Client: My target is the DUF1858 domain-containing protein from Paenibacillus. The site poses a mixed chemical problem: greasy helical surface that wants burying, set among arginines whose charge wants an answer. What should an antibody Fv offer it?

Consultant: In general, oily and aromatic side chains for the first, acidic or polar ones for the second. Every structure and every effect on binding discussed here is a computed prediction, not a measurement.

Client: These are the sequences, numbered straight along each chain.
Target sequence: MNKTLDLTKTVFDLCATDPEIIRIMQSLGFEQIANPVLLNTAGRIMTIPRGAKARGIDMDVIMDTFEREGYHVIGKEGNRNE
Starting HC and LC: VH: QVQLQESGPGLVKPSETLSLTCTVSGGSISDSDYSLGWIRQPPGKGLEWIGSIYSGGEALYNPSLKSRVTISVDTSKNQFSLKMNSMTAADTAVYYCARARLEFGARDGFIFLDWIEYWGQGTLVTVSS VL: QSALTQPPSVSGAPGQRVAISCTGSSALLSRYNGVHWYQQLPRTAPKLLIYGNSNRPSGVPDRFSGSQSGTSASLVITGLQPEDEADYFCQSLDYDHARTVFGTGTKVTVL

Backbone model:
């Protein structure tokens, strides 16, 4: 198993390399991630931590979900400081 | 009290490269709640977005300019820069640096808004032989 | 299709109401976009006036208001003052092309 989720990458980059990420993010409530117009625009700037903050979702929930799907999550310190 | 100040040449010859630098004071350019951008305004005309750079290093550029524009960040100097190759007379304009507030839509978390909170004073760049 | 169209000019007497439209394609003016407005006084840099369709930053008088409906956004100035004489620009994101687009600009003249 060599699935890696790098939280420092944009949603666009993650989904372009691994389309299964779209399904998992939809299950977490990010329904518009499957919209190719929004993925090609906002997705080029968006990161998973930014989306989690905007939705009020604990990053631990997101990381646990991806780990259950077989992902090794890296970059959790991210580029975000509040 | 965030302030932005453009610096660079006021005169550039045709076919040469423009290099402008924006120095930010009163705030960090590494703040992920903001994006950094360049906008230009030809004399007597409207505003044209050149490009923006985001805290993760991703840049978005105006497609009409993308082939000759690079925006970069120097966090050690609290500066960001514009490089524009192959300048022509049509590129004569006032160039503004900008710092835009970046917020994402709470309901979807995927839609974003950015709006310019801070503008530099602007610097006139004339392209003339 | 990357234009936000504004009237070139509008005018009013002090105390009157003026409105500035900003129209564009559904890619520019949709439920996913916010429209932002900037005021540019003569020979100065623009400054933020309205963001996200209708929000006023601190320091902007409440006689400035914004709204968005369908393929149109509007900036309204009530109680027009001489200092409101300026150029006004709307701005939105073109989601089809991942780019920021400014409107064509409107000169407000106070009579």
């Amino acid at each position: 198993m060599n699935k890696t989720l790098d939280l420092t990458k944009t949603v666009f980059d993650l989904c372009a390399t691994d389309p299964e990420i779209i399904r998992i993010m939809q299950s977490l409530g990010f329904e518009q991630i499957a919209n190719p117009v929004l993925l090609n625009t906002a997705g080029r700037i968006m990161t998973i931590p930014r989306g989690a903050k905007a939705r009020g979702i604990d990053m631990d929930v997101i990381m646990d979900t991806f780990e259950r799907e077989g992902y090794h999550v890296i970059g959790k310190e991210g580029n975000r400081n509040e | 009290q965030v302030q932005l100040q453009e610096s660079g040449p006021g005169l550039v010859k045709p076919s040469e490269t423009l290099s402008l630098t924006c120095t930010v004071s009163g705030g960090s350019i590494s703040d992920s709640d903001y994006s950094l951008g360049w906008i230009r305004q030809p004399p007597g005309k409207g505003l044209e977005w050149i490009g923006s750079i985001y805290s993760g290093g991703e840049a978005l550029y105006n497609p009409s300019l993308k082939s000759r524009v690079t925006i970069s960040v120097d966090t050690s100097k609290n500066q960001f820069s514009l490089k524009m190759n192959s300048m022509t007379a049509a590129d004569t304009a006032v160039y503004y640096c900008a710092r835009a507030r970046l917020e994402f839509g709470a309901r979807d978390g995927f839609i974003f808004l950015d709006w310019i909170e801070y503008w530099g004073q602007g610097t006139l760049v004339t392209v003339s032989s | 299709q990357s234009a936000l169209t504004q009237p070139p000019s509008v005018s009013g007497a002090p105390g009157q109401r003026v409105a500035i439209s900003c129209t564009g394609s559904s890619a520019l003016l949709s439920r996913y976009n916010g429209v932002h407005w900037y005021q540019q006084l003569p020979r100065t840099a623009p400054k933020l006036l309205i963001y996200g369709n209708s929000n006023r930053p601190s320091g902007v008088p409440d006689r400035f208001s914004g709204s968005q409906s369908g393929t149109s956004a509007s900036l309204v100035i009530t109680g027009l003052q001489p200092e409101d004489e300026a150029d006004y620009f709307c701005q939105s994101l073109d989601y089809d092309h991942a780019r920021t687009v400014f409107g064509t600009g409107t000169k407000v003249t106070v009579l």

Client: The first variant is HC G109P, in CDR-H3. What does it do?

Consultant: It is expected to help, and it becomes the reference. G109 only grazes F30, M46, G51, A54 and R55 on the target, whereas P109 lies firmly against F30, G51, A54 and R55. HC R107 gives up its backbone H-bond to R55, and HC F110 its contact with L39. The added nonpolar surface probably outweighs those losses.

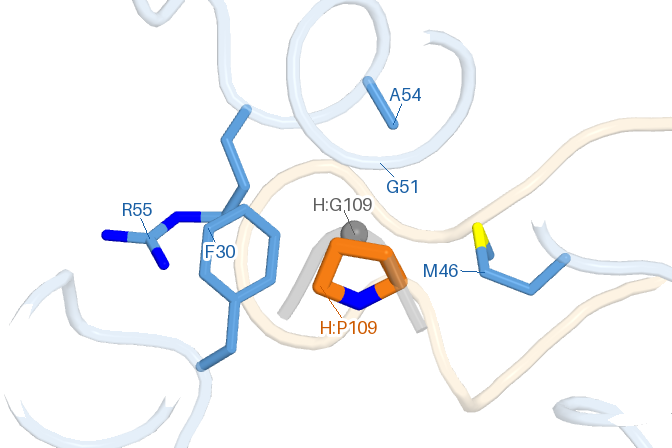
HC G109P, with the old side chain in gray, the new one in orange and target residues F30, M46, G51, A54 and R55 in blue. Only one of the repeated predictions is pictured each time, with dashes for its possible hydrogen bonds; the discussion ignores those that don't recur across predictions.

Client: Staying in CDR-H3, what about HC F104M?

Consultant: Predicted affinity falls, so the reference stands. F104 lies against I45, M46 and R50 of the target. M104 keeps M46 and R50, reaches A54 and loses I45. Methionine is oily too, but it has no aromatic face to set beside R50, which may be the cost.

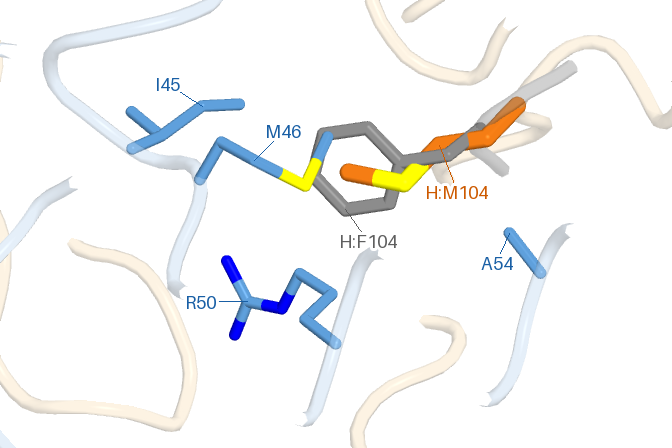
HC F104M beside target residues I45, M46, R50 and A54.

Client: On the light chain, LC D96I in CDR-L3 swaps an acid for an oily residue. Does it matter?

Consultant: Predicted affinity hardly moves, and the substitution is not kept. D96 merely brushes V37 on the target. I96 makes a backbone H-bond to N40, and LC Y32 now rests on L38. The contacts look richer, and they don't explain why no gain follows.

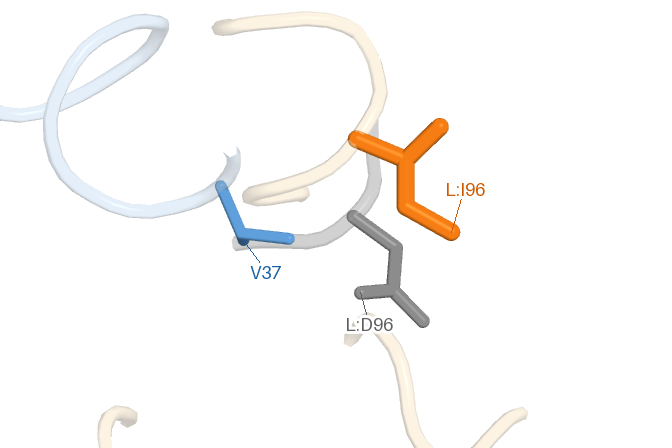
LC D96I near target residue V37.

Client: And HC S55Y, in CDR-H2?

Consultant: No real change is expected, so S55 stays. S55 has an H-bond to the target's R50. Y55 gives that up and lies against R80 instead, while HC F112 gains contact with T41. One polar contact is probably being traded for aromatic surface of similar worth.

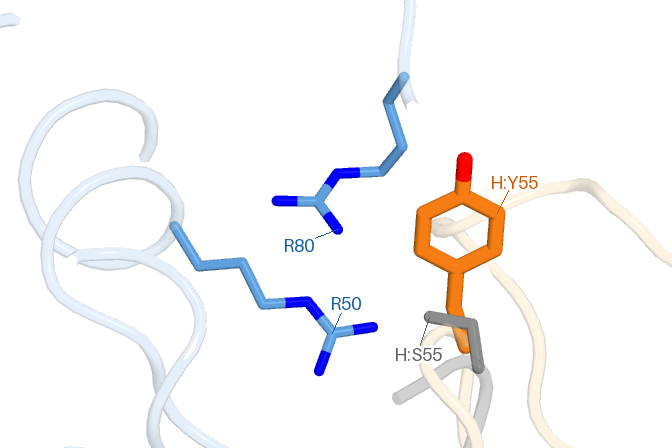
HC S55Y with target residues R50 and R80.

Client: The next variant places two tryptophans in CDR-H3, HC L102W/G105W. How does the pair fare?

Consultant: It is expected to hurt, and the reference is unchanged. L102 just touches I45 of the target, and W102 settles against I45 and R50. G105 grazes A54, but W105 has no steady contact at all. HC P109 also loses G51. Two bulky side chains may disturb the loop, though the pair can't show which one is responsible.

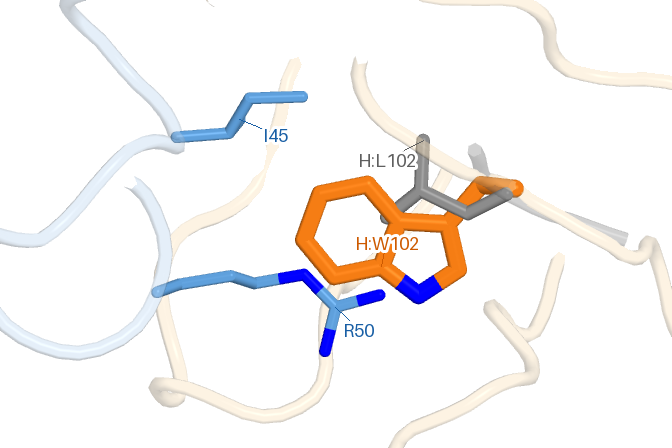
HC L102W, from the variant L102W/G105W, with target residues I45 and R50.

Client: Back in CDR-H2, what does HC G56S do?

Consultant: Predicted affinity rises, and S56 joins P109 in the reference. G56 has no steady target contact, and S56 only skims T10, R44 and I45. The larger shifts are nearby: HC D33 forms a salt bridge with R50 and HC E58 one with R44, while HC S55 loses its H-bond to R50. Pairing acids with those arginines plausibly accounts for the gain.

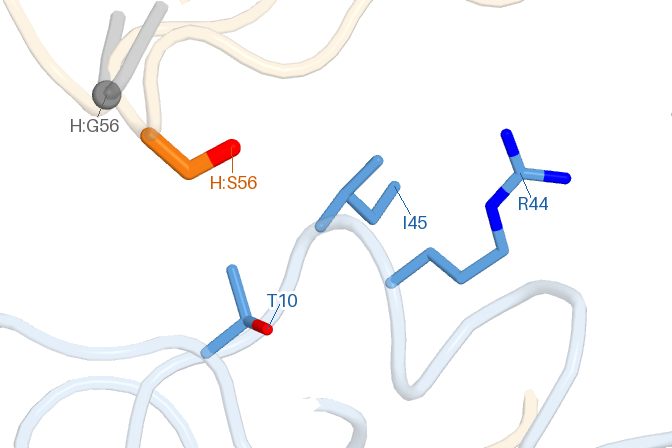
HC G56S with target residues T10, R44 and I45.

Client: HC S32E puts an acid in CDR-H1. Is the charge useful?

Consultant: It is expected to help, and E32 enters the reference. S32 has a backbone H-bond to the target's R50. E32 keeps it, lies against R50 and adds a salt bridge with K53. Elsewhere HC L60 reaches I45, HC F112 reaches T41, and LC Y95 gains a backbone H-bond to T41. A negative charge suits this basic patch, which is the likely reason.

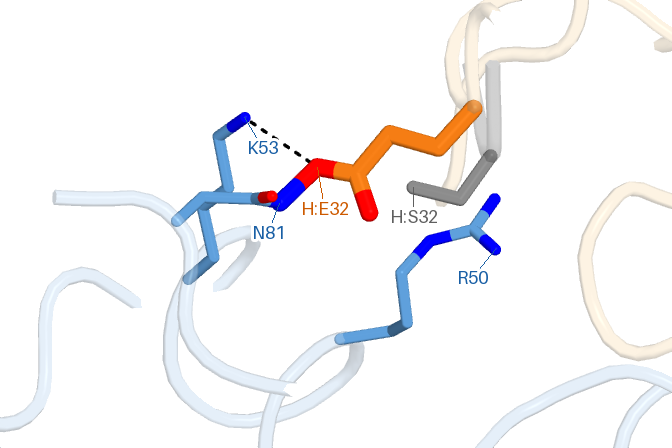
HC S32E with target residues R50, K53 and N81.

Client: Now HC E32S/LC D96E, which restores the serine and lengthens the light-chain acid?

Consultant: Predicted affinity falls, so E32 and D96 both stay. S32 now only grazes R50, without the salt bridge to K53. E96 brushes V37 just as D96 does. The T41 contacts of HC F112 and LC Y95 disappear as well. Losing the charge pair fits the result, but the two substitutions come together and the blame can't be assigned.

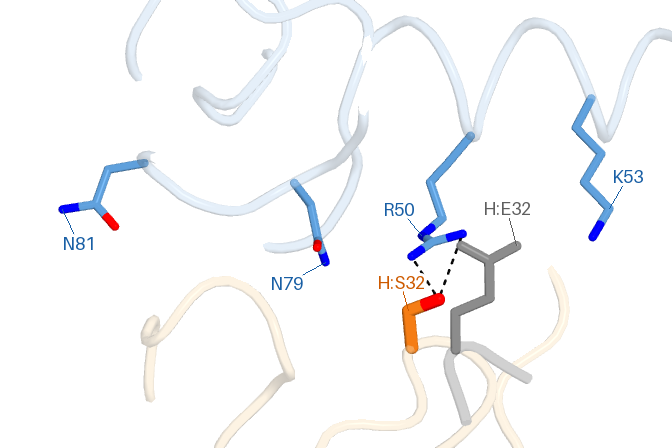
HC E32S, from the variant HC E32S/LC D96E, with target residues R50, K53, N79 and N81.

Client: What if that serine comes with a phenylalanine in CDR-H2, as HC E32S/L60F?

Consultant: This variant is expected to help, and it becomes the reference, so HC 32 is serine again. S32 holds R50 through H-bonds from both backbone and side chain, but the K53 salt bridge goes. L60 lies against R44 and I45 of the target, F60 against T41 and R44. HC S56 gains an H-bond to the backbone of R44, HC K66 no longer sits close to R44 with its like charge, and HC F112 loses T41. Less repulsion at R44 may contribute, though neither substitution can take the credit alone.

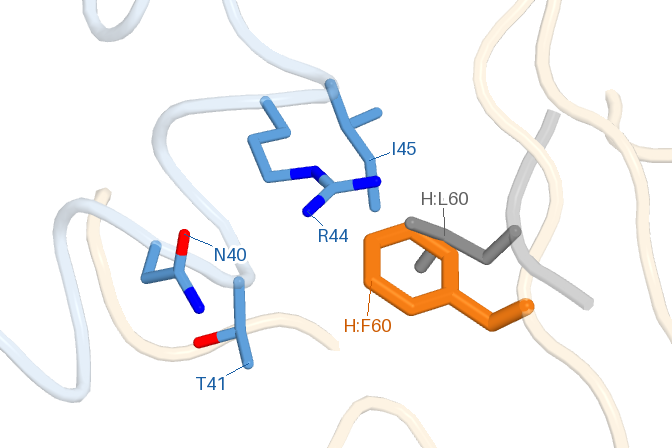
HC L60F, from the variant E32S/L60F, with target residues N40, T41, R44 and I45.

Client: HC Y54W, also in CDR-H2, exchanges one aromatic for another. How does it do?

Consultant: It is expected to hurt badly, and Y54 stays. Both Y54 and W54 lie against the target's I45, while HC F110 loses F30. Tryptophan's extra bulk may be unwelcome, but these contacts don't account for so large a fall.

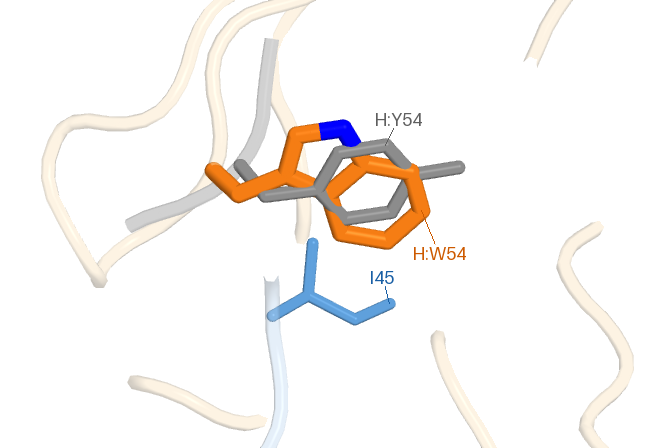
HC Y54W against target residue I45.

Client: And HC S56L, at the position that was once glycine?

Consultant: Predicted affinity stays about level, so S56 is retained. Its H-bond to the backbone of the target's R44 is lost, and L56 lightly touches T10, I45 and T47. HC E58 picks up contact with I45. Oily contact probably offsets the missing polar one.

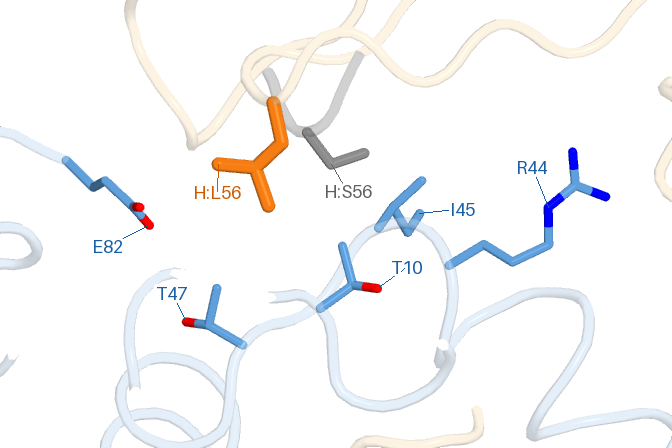
HC S56L with target residues T10, R44, I45, T47 and E82.

Client: On the light chain, LC Y32E/D96E changes CDR-L1 and CDR-L3 together. What happens?

Consultant: Predicted affinity rises, and both glutamates enter the reference. The contacts don't show why: in this reference neither Y32 nor E32 has a steady target contact, and E96 lies against V37 just as D96 does. Y32E does add a negative charge to a binder whose target is rich in arginine at this site, which might help at a distance. That remains a guess, and the pair can't be split.

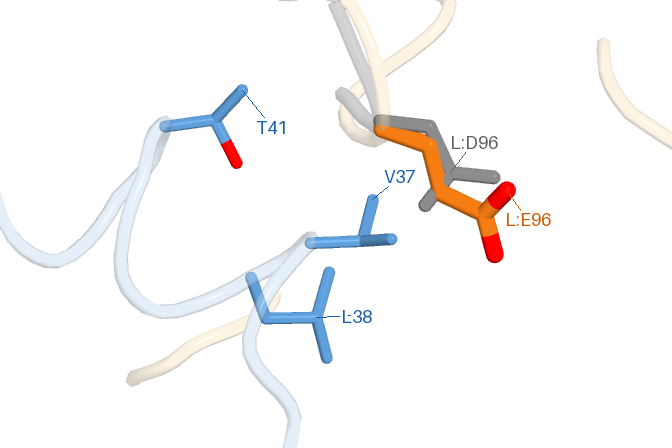
LC D96E, from the variant Y32E/D96E, with target residues V37, L38 and T41.

Client: Does HC E58T/L102I, spanning CDR-H2 and CDR-H3, change anything?

Consultant: Little is expected to change, and neither substitution is kept. E58 lies against the target's R44 and forms a salt bridge with it. T58 still lies there but swaps the salt bridge for an H-bond to R44's backbone. L102 skims I45 and R50, I102 only R50. The new H-bond may make up for the lost charge pair.

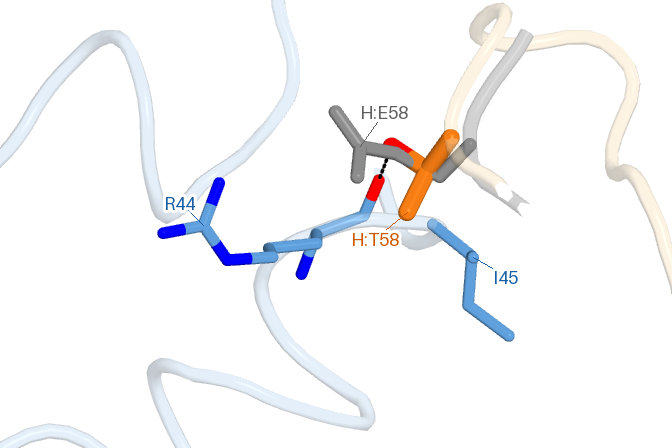
HC E58T, from the variant E58T/L102I, with target residues R44 and I45.

Client: HC F112L/LC Y95M replaces an aromatic in each chain's CDR3. What is the effect?

Consultant: It is expected to hurt, so both aromatics stay. F112 lies against A42 and I45 of the target, and L112 keeps only I45. M95 retains the backbone H-bond to T41 but loses Y95's contact with L38. HC F110 trades F30 for L39, and LC A98 loses T41. Less aromatic surface is a likely cause, shared between two positions that this variant can't separate.

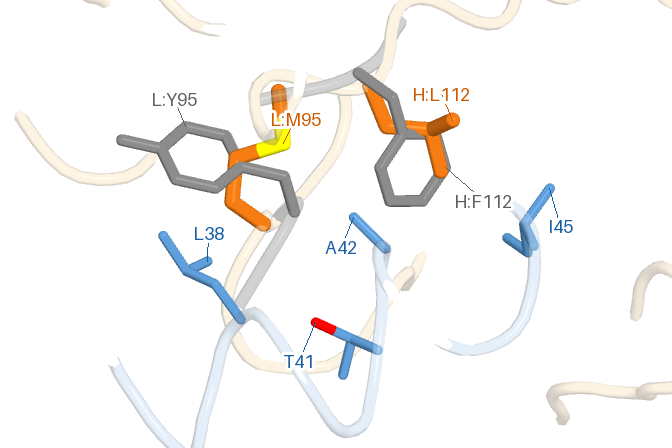
HC F112L and LC Y95M with target residues L38, T41, A42 and I45.

Client: What does HC E58T do without L102I?

Consultant: Predicted affinity again holds about steady, and E58 remains. T58 makes the H-bond to R44's backbone and lies against R44 and I45, while the salt bridge goes and HC F60 loses R44. As in the pair, the exchange seems roughly even, so L102I shows no clear effect of its own.

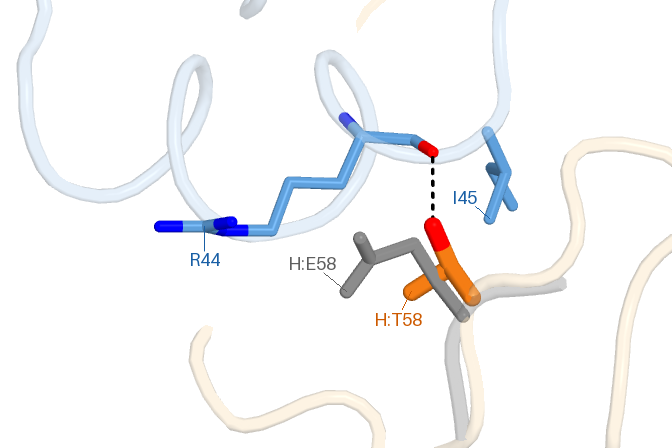
HC E58T as a single substitution, with target residues R44 and I45.

Client: And HC F104W, which keeps an aromatic in CDR-H3?

Consultant: Predicted affinity falls, and F104 stays. W104 lies against A42, I45 and M46 of the target but loses R50. HC D33 loses its salt bridge with R50, and HC P109 its contacts with G51 and A54. The larger ring system probably crowds its neighbours. With F104M also worse, phenylalanine looks like the better size and shape here.

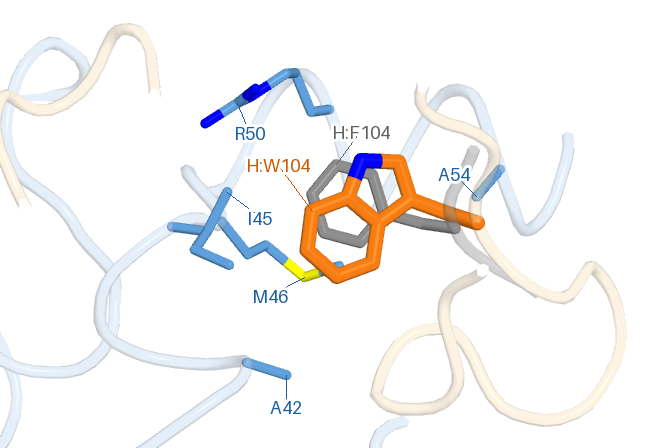
HC F104W with target residues A42, I45, M46, R50 and A54.

Client: Which design does that leave as the best?

Consultant: The reference set by LC Y32E/D96E. It carries HC G56S/L60F/G109P and LC Y32E/D96E, with HC S32 as at the start, and its predicted affinity is far higher than the starting design's.
Final HC and LC: VH: QVQLQESGPGLVKPSETLSLTCTVSGGSISDSDYSLGWIRQPPGKGLEWIGSIYSSGEAFYNPSLKSRVTISVDTSKNQFSLKMNSMTAADTAVYYCARARLEFGARDPFIFLDWIEYWGQGTLVTVSS VL: QSALTQPPSVSGAPGQRVAISCTGSSALLSRENGVHWYQQLPRTAPKLLIYGNSNRPSGVPDRFSGSQSGTSASLVITGLQPEDEADYFCQSLDYEHARTVFGTGTKVTVL

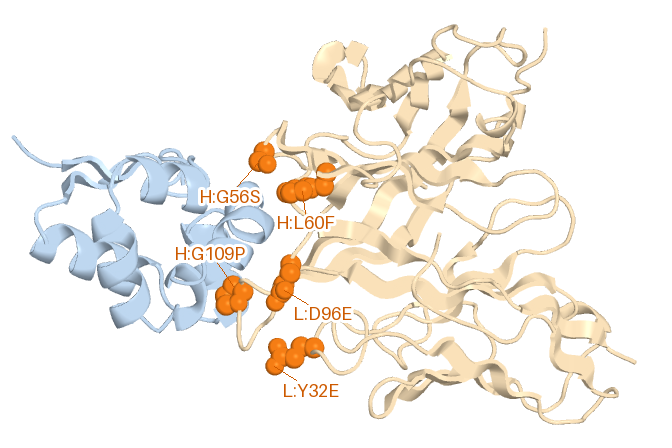
The whole final complex, target in pale blue and binder in pale orange, with the side chains that differ from the start as orange spheres.

Client: So what does this target want from a binder?

Consultant: The predictions favor a well-fitted oily core with acidic and polar groups around it. In HC CDR-H3, F110 fills the greasy centre around V11, I33 and L38 of the target, though no variant tests it. P109 beats glycine beside F30 and A54, and F104 beats both methionine and tryptophan. HC F112 and LC Y95 are best left aromatic, on the evidence of one joint variant.

In CDR-H2, Y54 should stay tyrosine. Position 56 gains from serine over glycine, with leucine about equal to serine, and F60 looks favorable but is tested only alongside E32S. The arginines welcome partners: HC D33 for R50, and at HC 58 either glutamate or threonine for R44. HC 32 accepts serine or glutamate, depending on what surrounds it. Glutamates at LC 32 and 96 are favored together, for reasons the contacts leave open.

What to avoid is bulk in settled places: tryptophan at HC 54 or 104, or at 102 and 105 together. New contacts alone are no guarantee, as LC D96I shows.